A glutamine near the end of a helix sits at the center of this site on the N-acetylgalactosamine-specific PTS system EIIA component 2 of Gammaproteobacteria. The binder, an antibody Fv, touches it with both chains. Everything said here about structures and binding comes from computational prediction, and none of it is measured.

Target: MLSIILTGHGGFASGMEKAMKQILGEQSQFIAIDFPETSSTALLTSQLEEAIAQLDCEDGIVFLTDLLGGTPFRVASTLAMQKPGCEVITGTNLQLATGDGAGARRVKR

Starting design: VH: EVQLVESGGGLVQPGGSLRLSCAASGFDLDYLPMNWVRQAPGKGLEWVGQIRKFSTTITTHYAESVKGRFTISRDDSKNSLYLQMNSLKTEDTAVYYCARFRTIGPGPFYWGQGTTVTVSS VL: DIVMTQTPLSLSVTPGQPASISCKSSQSLPKVFGRTLLNWVLQKPGQSPQRLIYEVSNRASGVPDRFSGSGSGTDFTLKISRVEAEDVGVYYCMQLHKGPTFGQGTKLEIK

The predicted pose of the binder on its target:
Amino acid sequence: MLSIILTGHGGFASGMEKAMKQILGEQSQFIAIDFPETSSTALLTSQLEEAIAQLDCEDGIVFLTDLLGGTPFRVASTLAMQKPGCEVITGTNLQLATGDGAGARRVKR
Amino acid sequence: EVQLVESGGGLVQPGGSLRLSCAASGFDLDYLPMNWVRQAPGKGLEWVGQIRKFSTTITTHYAESVKGRFTISRDDSKNSLYLQMNSLKTEDTAVYYCARFRTIGPGPFYWGQGTTVTVSS
Amino acid sequence: DIVMTQTPLSLSVTPGQPASISCKSSQSLPKVFGRTLLNWVLQKPGQSPQRLIYEVSNRASGVPDRFSGSGSGTDFTLKISRVEAEDVGVYYCMQLHKGPTFGQGTKLEIK
């Protein structure tokens, strides 16, 4: 099963996570990490490394980020370069997050 | 296929030293936290310590019962981790396992078959 | 350090009957990415421990639905709705926040 780490500025990741849970239900290999103004590159790096360590990533990791060139994108890209089977996607919106998650997903009504 | 193979167990006198090895295959150690767990004869499981990598920094954590006496290390070129045990005591007698615990999601834990350490005079 | 305390330490069950194992932590388990990392593992005779329950109440891959976990705060429970012969072994509760710790184990035997 593919693992997903969603990260972005402010409350982007947590807000997107809430919407995804409403549409798709609970996601077992999904972690959302916000990058608010009180954070730092070092703290975000540590949080992303911990997420990688805690997830079952045998099938790889997709980092979903909010903005090309922003800190979440740059930190995720640096970590992905160190690890085969990782991808970084930017400009994430709800359609992309629900379609590109940990493989095929069913919307439960 | 993920495999973990422990080796280096044996008989040692109290106060002695022993070095255990764990060879990993089917995955790279990389950023994964790797653990040593022991089980004394007829007793339950006891976590011994953990080694992990953050970026370029290696960090270790130990159970209080072994802190200062045991040291975990790794060699990425051999995809292996090690447990150096010093100042051994009779209560350190156990089967020693290396283990991979990824904790979020439904995936299994991976364990080796264990290597036996006996500390007696 | 977080101490995990199991009761009972031994359990003898007639096949087809239910079983219940309690686990109490010395303090509330810290959340990691919003998750409570309380697990149940089973060590069958002569085998390595295997994961049964993750994140308090979720069955690990391949685990039969007769196993269920529940709990909150410091109190957690593993239930087996109908014990089968293959369920013999030692059950451990296990927390995974910074330096995993195990309960003492509960030995399940068939009457």

Numbering is sequential along each chain. At the start, that glutamine, target Q54, meets heavy-chain T103 and I104 and light-chain V32. Heavy-chain R52 and R100 form salt bridges with target E50 and E58 respectively.

## Round 1: heavy-chain P33I

The binder bearing heavy-chain P33I is predicted to outperform the starting design, and becomes the incumbent. This CDR-H1 position rests against target A53 with either side chain. Heavy-chain L32 and R102 gain contacts with target D56, and heavy-chain F54 reaches target A53, while heavy-chain D30 and S55 lose their bonds to target K83 and E49. Replacing the rigid proline may let the neighboring loops settle better.

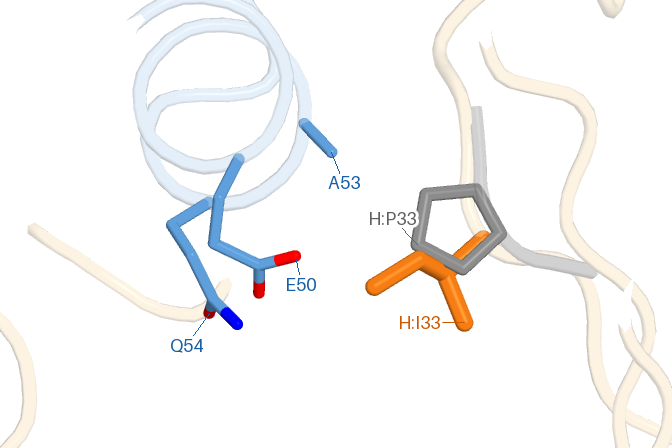
Heavy-chain P33I beside target E50, A53 and Q54, with the old side chain gray, the new one orange and target residues blue. These views use one predicted model apiece and draw its polar contacts as dashes; the discussion ignores those that don't recur across predictions.

## Round 2: heavy-chain Y110D

Compared with the incumbent, the binder carrying heavy-chain Y110D shows a large loss of predicted affinity. The CDR-H3 tyrosine lies against target E58 and hydrogen-bonds to it. Aspartate keeps no stable contact and the binder docks differently, plausibly because the two acids repel. The tyrosine stays.

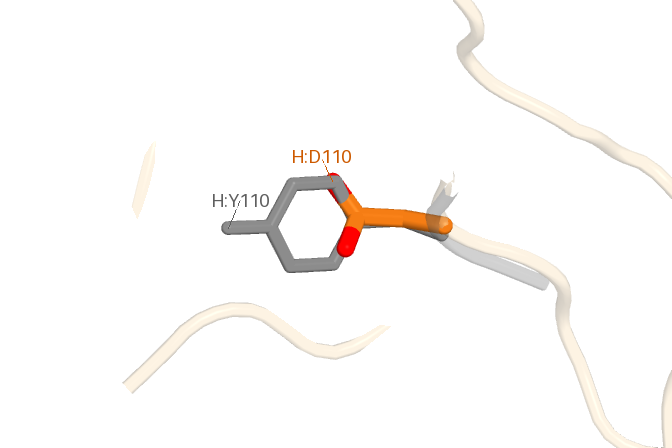
Heavy-chain Y110D, with the old binder overlaid on the new pose and no target residue near enough to draw.

## Round 3: heavy-chain I33L and F54L

Swapped into the incumbent, heavy-chain I33L and F54L severely impair modelled binding and are dropped. Both original residues touch target A53, and the CDR-H2 phenylalanine also covers target E49. The variant cannot be placed reliably on the target. Leucine keeps both positions hydrophobic, so shape probably matters, though neither mutation can be blamed alone.

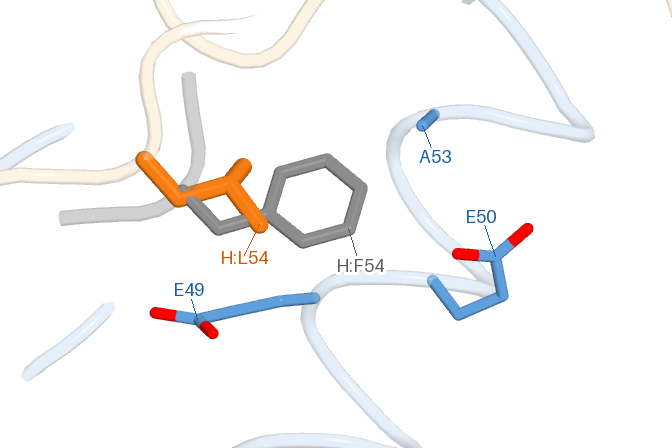
Heavy-chain F54L near target E49, E50 and A53, with the variant overlaid on the earlier pose.

## Round 4: heavy-chain T103P and light-chain P100Y

The prediction for heavy-chain T103P with light-chain P100Y is improved binding, and both enter the incumbent. In CDR-H3, proline trades the threonine's hydrogen bonds to target Q54 for packing against it. Heavy-chain I104 gains a backbone hydrogen bond with target D56, although three other heavy-chain residues lose interactions with that aspartate. Proline may stiffen the loop in a useful shape. Light-chain position 100, in CDR-L3, has no lasting target contact before or after, and each mutation's share is unknown.

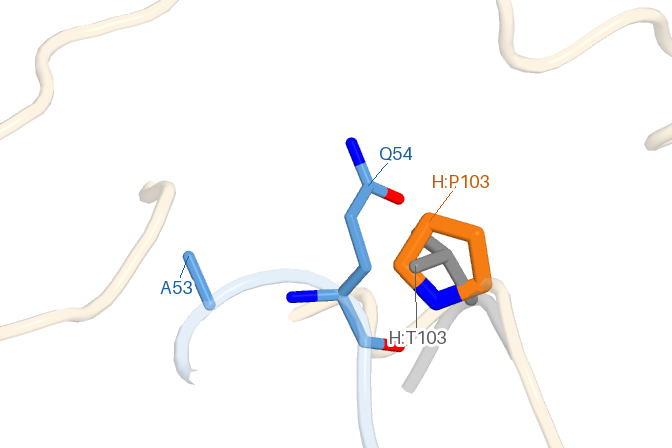
Heavy-chain T103P beside target A53 and Q54.

## Round 5: heavy-chain F54L and R102K

After heavy-chain F54L and R102K, the binder is expected to hold the target far more loosely than the incumbent, which stands. The phenylalanine spans target E49, E50 and A53, while the CDR-H3 arginine hydrogen-bonds to the backbone of target L55 and lies along L55 to C57. No dependable pose emerges for the variant. F54L is shared with round 3, which makes it a suspect.

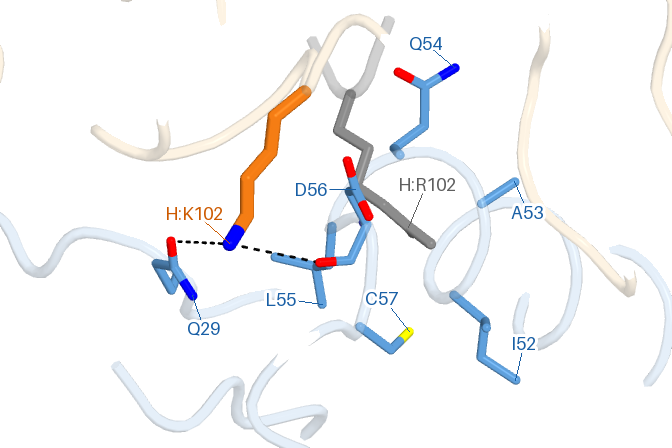
Heavy-chain R102K with target Q29 and the stretch from I52 to C57.

## Round 6: heavy-chain S55H and G107F

What heavy-chain S55H and G107F do, basically, is sharply reduce predicted binding, so neither is kept. In CDR-H2, histidine hydrogen-bonds to target Q82, which serine only grazes. In CDR-H3, phenylalanine touches target M1 and Q29, but the glycine's backbone hydrogen bond to target D56 is gone. Heavy-chain Y31 and F54 also lose some packing, suggesting that the added bulk disturbs the existing fit.

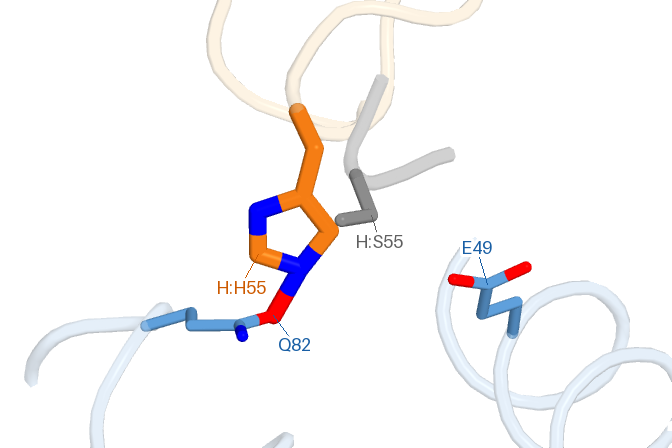
Heavy-chain S55H beside target E49 and Q82.

## Round 7: heavy-chain F54L and P103T

The binder bearing heavy-chain F54L and P103T falls far short of the incumbent in the predictions and is set aside. It gives up the ring over target E49, E50 and A53 and the proline against target Q54, and its placement is uncertain. All three variants with F54L lack a reliable pose, which points to a need for the broad aromatic face, although that mutation is never tested alone.

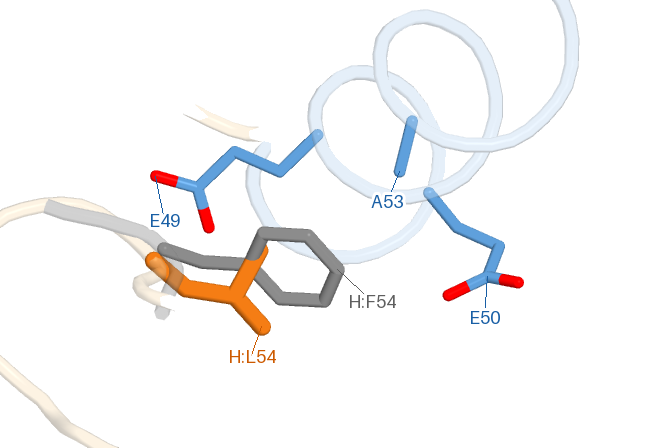
Heavy-chain F54L beside target E49, E50 and A53.

## Round 8: heavy-chain R102K and Y110K

Compared with the incumbent, the binder carrying heavy-chain R102K and Y110K shows a gain in predicted affinity, and takes its place. Heavy-chain K102 preserves the hydrogen bond to the backbone of target L55, and heavy-chain K110 turns a hydrogen bond with target E58 into a salt bridge. Heavy-chain L32 and R100 regain contact with target D56, while heavy-chain I104 loses its bond there. Extra positive charge plausibly suits this acidic loop, but the two mutations share the credit. R102K is evidently tolerated here, adding to the suspicion on F54L in round 5.

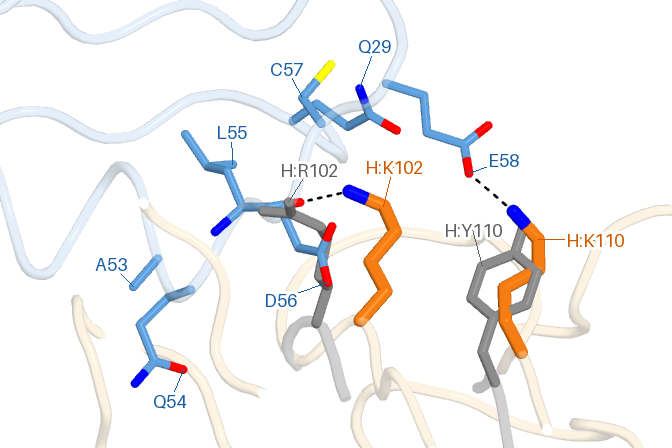
Heavy-chain R102K and Y110K with target Q29 and the stretch from A53 to E58.

## Round 9: heavy-chain K102F and P103Y

Introduced into the incumbent, heavy-chain K102F and P103Y greatly impair computed binding and are discarded. The lysine bonds to the backbone of target L55, and the proline sits against target Q54. Phenylalanine's side chain cannot donate that bond, and two adjacent rings may crowd the loop, but there is no trustworthy pose to confirm this.

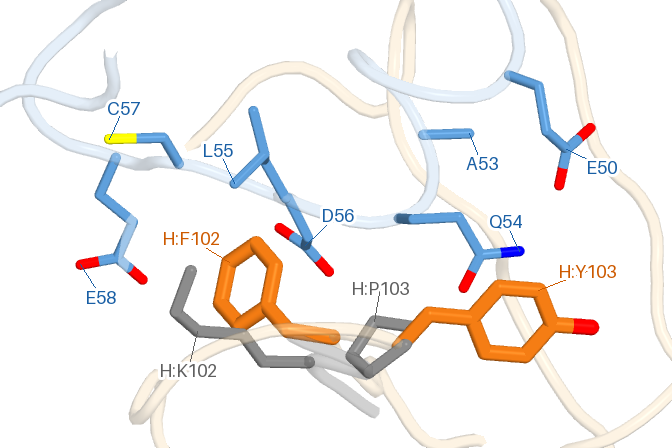
Heavy-chain K102F and P103Y overlaid on the earlier pose, near target E50 and A53 to E58.

## Round 10: heavy-chain P103V and light-chain L37G

For heavy-chain P103V with light-chain L37G, the prediction is badly impaired binding, and the incumbent stays. The binder adopts another pose, with valine contacting target E50 and A53 where proline met Q54. In CDR-L1, glycine loses the leucine's faint touch on target Q54. Both mutations could loosen their loops, and their effects cannot be separated.

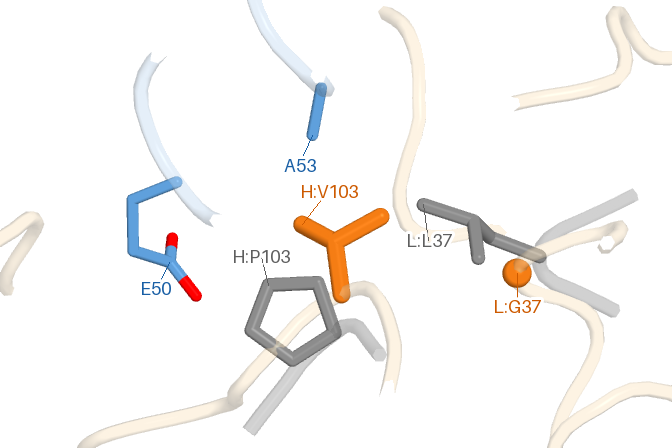
Heavy-chain P103V and light-chain L37G with target E50 and A53, the old binder overlaid on the new pose.

## Round 11: heavy-chain R52K and K110N

After heavy-chain R52K and K110N, the binder is predicted to hold the target about as tightly as the incumbent, which is retained. Lysine in CDR-H2 maintains the salt bridge to target E50. Asparagine loses the bridge to target E58, and heavy-chain L32 and R100 let go of target D56. The bridge from heavy-chain position 110 therefore seems dispensable, unless R52K offsets its loss.

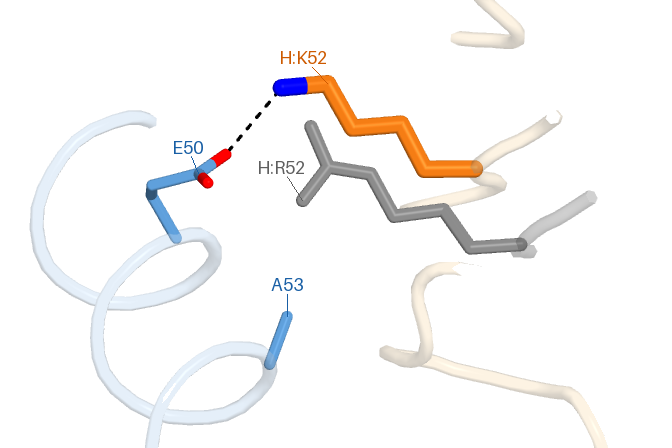
Heavy-chain R52K beside target E50 and A53.

## Round 12: heavy-chain L32I and I33P

The net effect of heavy-chain L32I and I33P is to reduce predicted binding, and neither carries forward. Heavy-chain I32 loses the leucine's contact with target D56, while the restored proline still touches target A53. CDR-H3 also loses contacts with target Q29, D56 and E58. This agrees with round 1, though the differently branched isoleucine may contribute too.

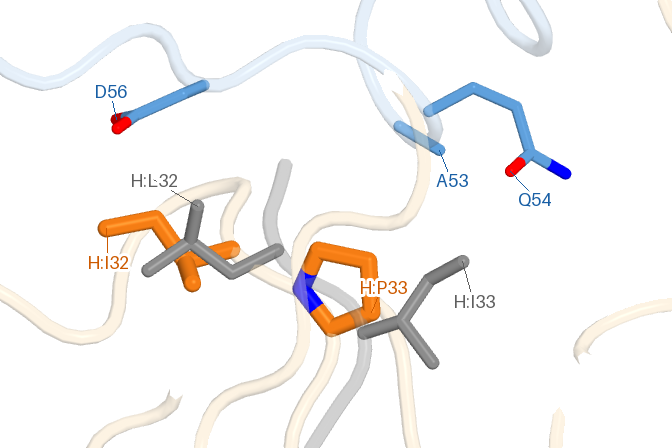
Heavy-chain L32I and I33P beside target A53, Q54 and D56.

## Round 13: light-chain R35F

The binder bearing light-chain R35F is predicted to underperform the incumbent and is not kept. The CDR-L1 arginine hydrogen-bonds to the backbone of target Q27, S28 and F30, whereas phenylalanine only brushes that stretch. A new hydrogen bond between heavy-chain S55 and target E49 apparently does not make up the difference.

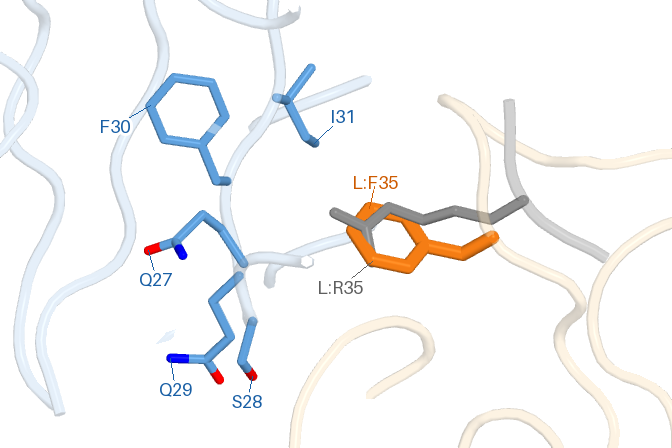
Light-chain R35F alongside target Q27 to I31.

## Round 14: light-chain R35L

Relative to the incumbent, the binder carrying light-chain R35L shows a large loss of computed affinity, so arginine stays. Leucine loses the same backbone bonds and finds no persistent contact. The pose shifts, and heavy-chain L32 and R100 part from target D56. Both replacements suggest that this position needs a long hydrogen-bond donor.

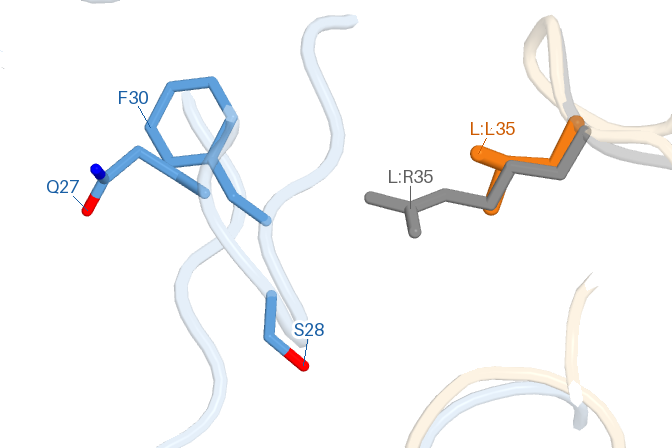
Light-chain R35L near target Q27, S28 and F30.

## Round 15: light-chain V32Y and E55D

Placed in the incumbent, light-chain V32Y and E55D strongly impair modelled binding and are rejected. The CDR-L1 valine rests on target Q54, and the CDR-L2 glutamate just reaches target S28. Tyrosine may be too large for that space, but with no reliable pose the contacts cannot explain the loss.

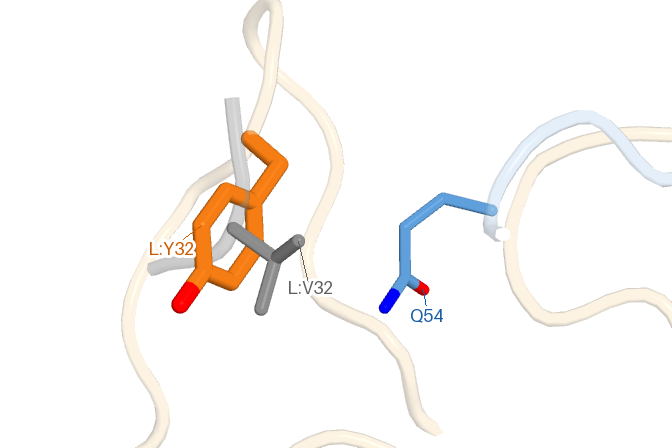
Light-chain V32Y near target Q54, with the variant overlaid on the earlier pose.

## The resulting design

The best design is the one from round 8, predicted to bind far better than the start. It carries heavy-chain P33I, R102K, T103P and Y110K, plus light-chain P100Y.

Final design: VH: EVQLVESGGGLVQPGGSLRLSCAASGFDLDYLIMNWVRQAPGKGLEWVGQIRKFSTTITTHYAESVKGRFTISRDDSKNSLYLQMNSLKTEDTAVYYCARFKPIGPGPFKWGQGTTVTVSS VL: DIVMTQTPLSLSVTPGQPASISCKSSQSLPKVFGRTLLNWVLQKPGQSPQRLIYEVSNRASGVPDRFSGSGSGTDFTLKISRVEAEDVGVYYCMQLHKGYTFGQGTKLEIK

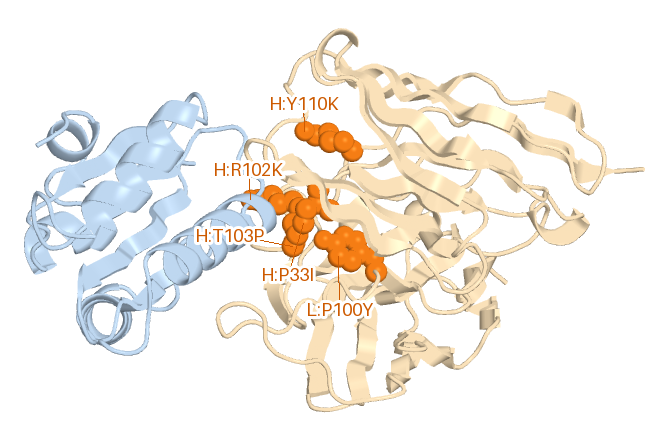
The final complex, with the target pale blue, the binder pale orange and side chains that differ from the start as orange spheres.

The predictions favor close-fitting hydrophobic side chains over the target helix. Heavy-chain I33 and F54 cover target A53, heavy-chain Y31 lies on target I52, and heavy-chain P103 and I104 join light-chain V32 and F33 around target Q54.

Around that core, they favor positive charge and hydrogen-bond donors. Arginine or lysine at heavy-chain 52 pairs with target E50, and heavy-chain R100 with target D56 and E58. Exposed target backbone takes lysine or arginine at heavy-chain 102 and arginine at light-chain 35. Lysine suits heavy-chain 110, although a neutral polar residue appears tolerable.

The clearest things to avoid are an acid at heavy-chain 110 and a hydrophobic residue at light-chain 35. On the weaker evidence of paired mutations, the predictions also disfavor leucine at heavy-chain 54, replacing heavy-chain P103, and new aromatic bulk in the middle of CDR-H3 or at light-chain 32.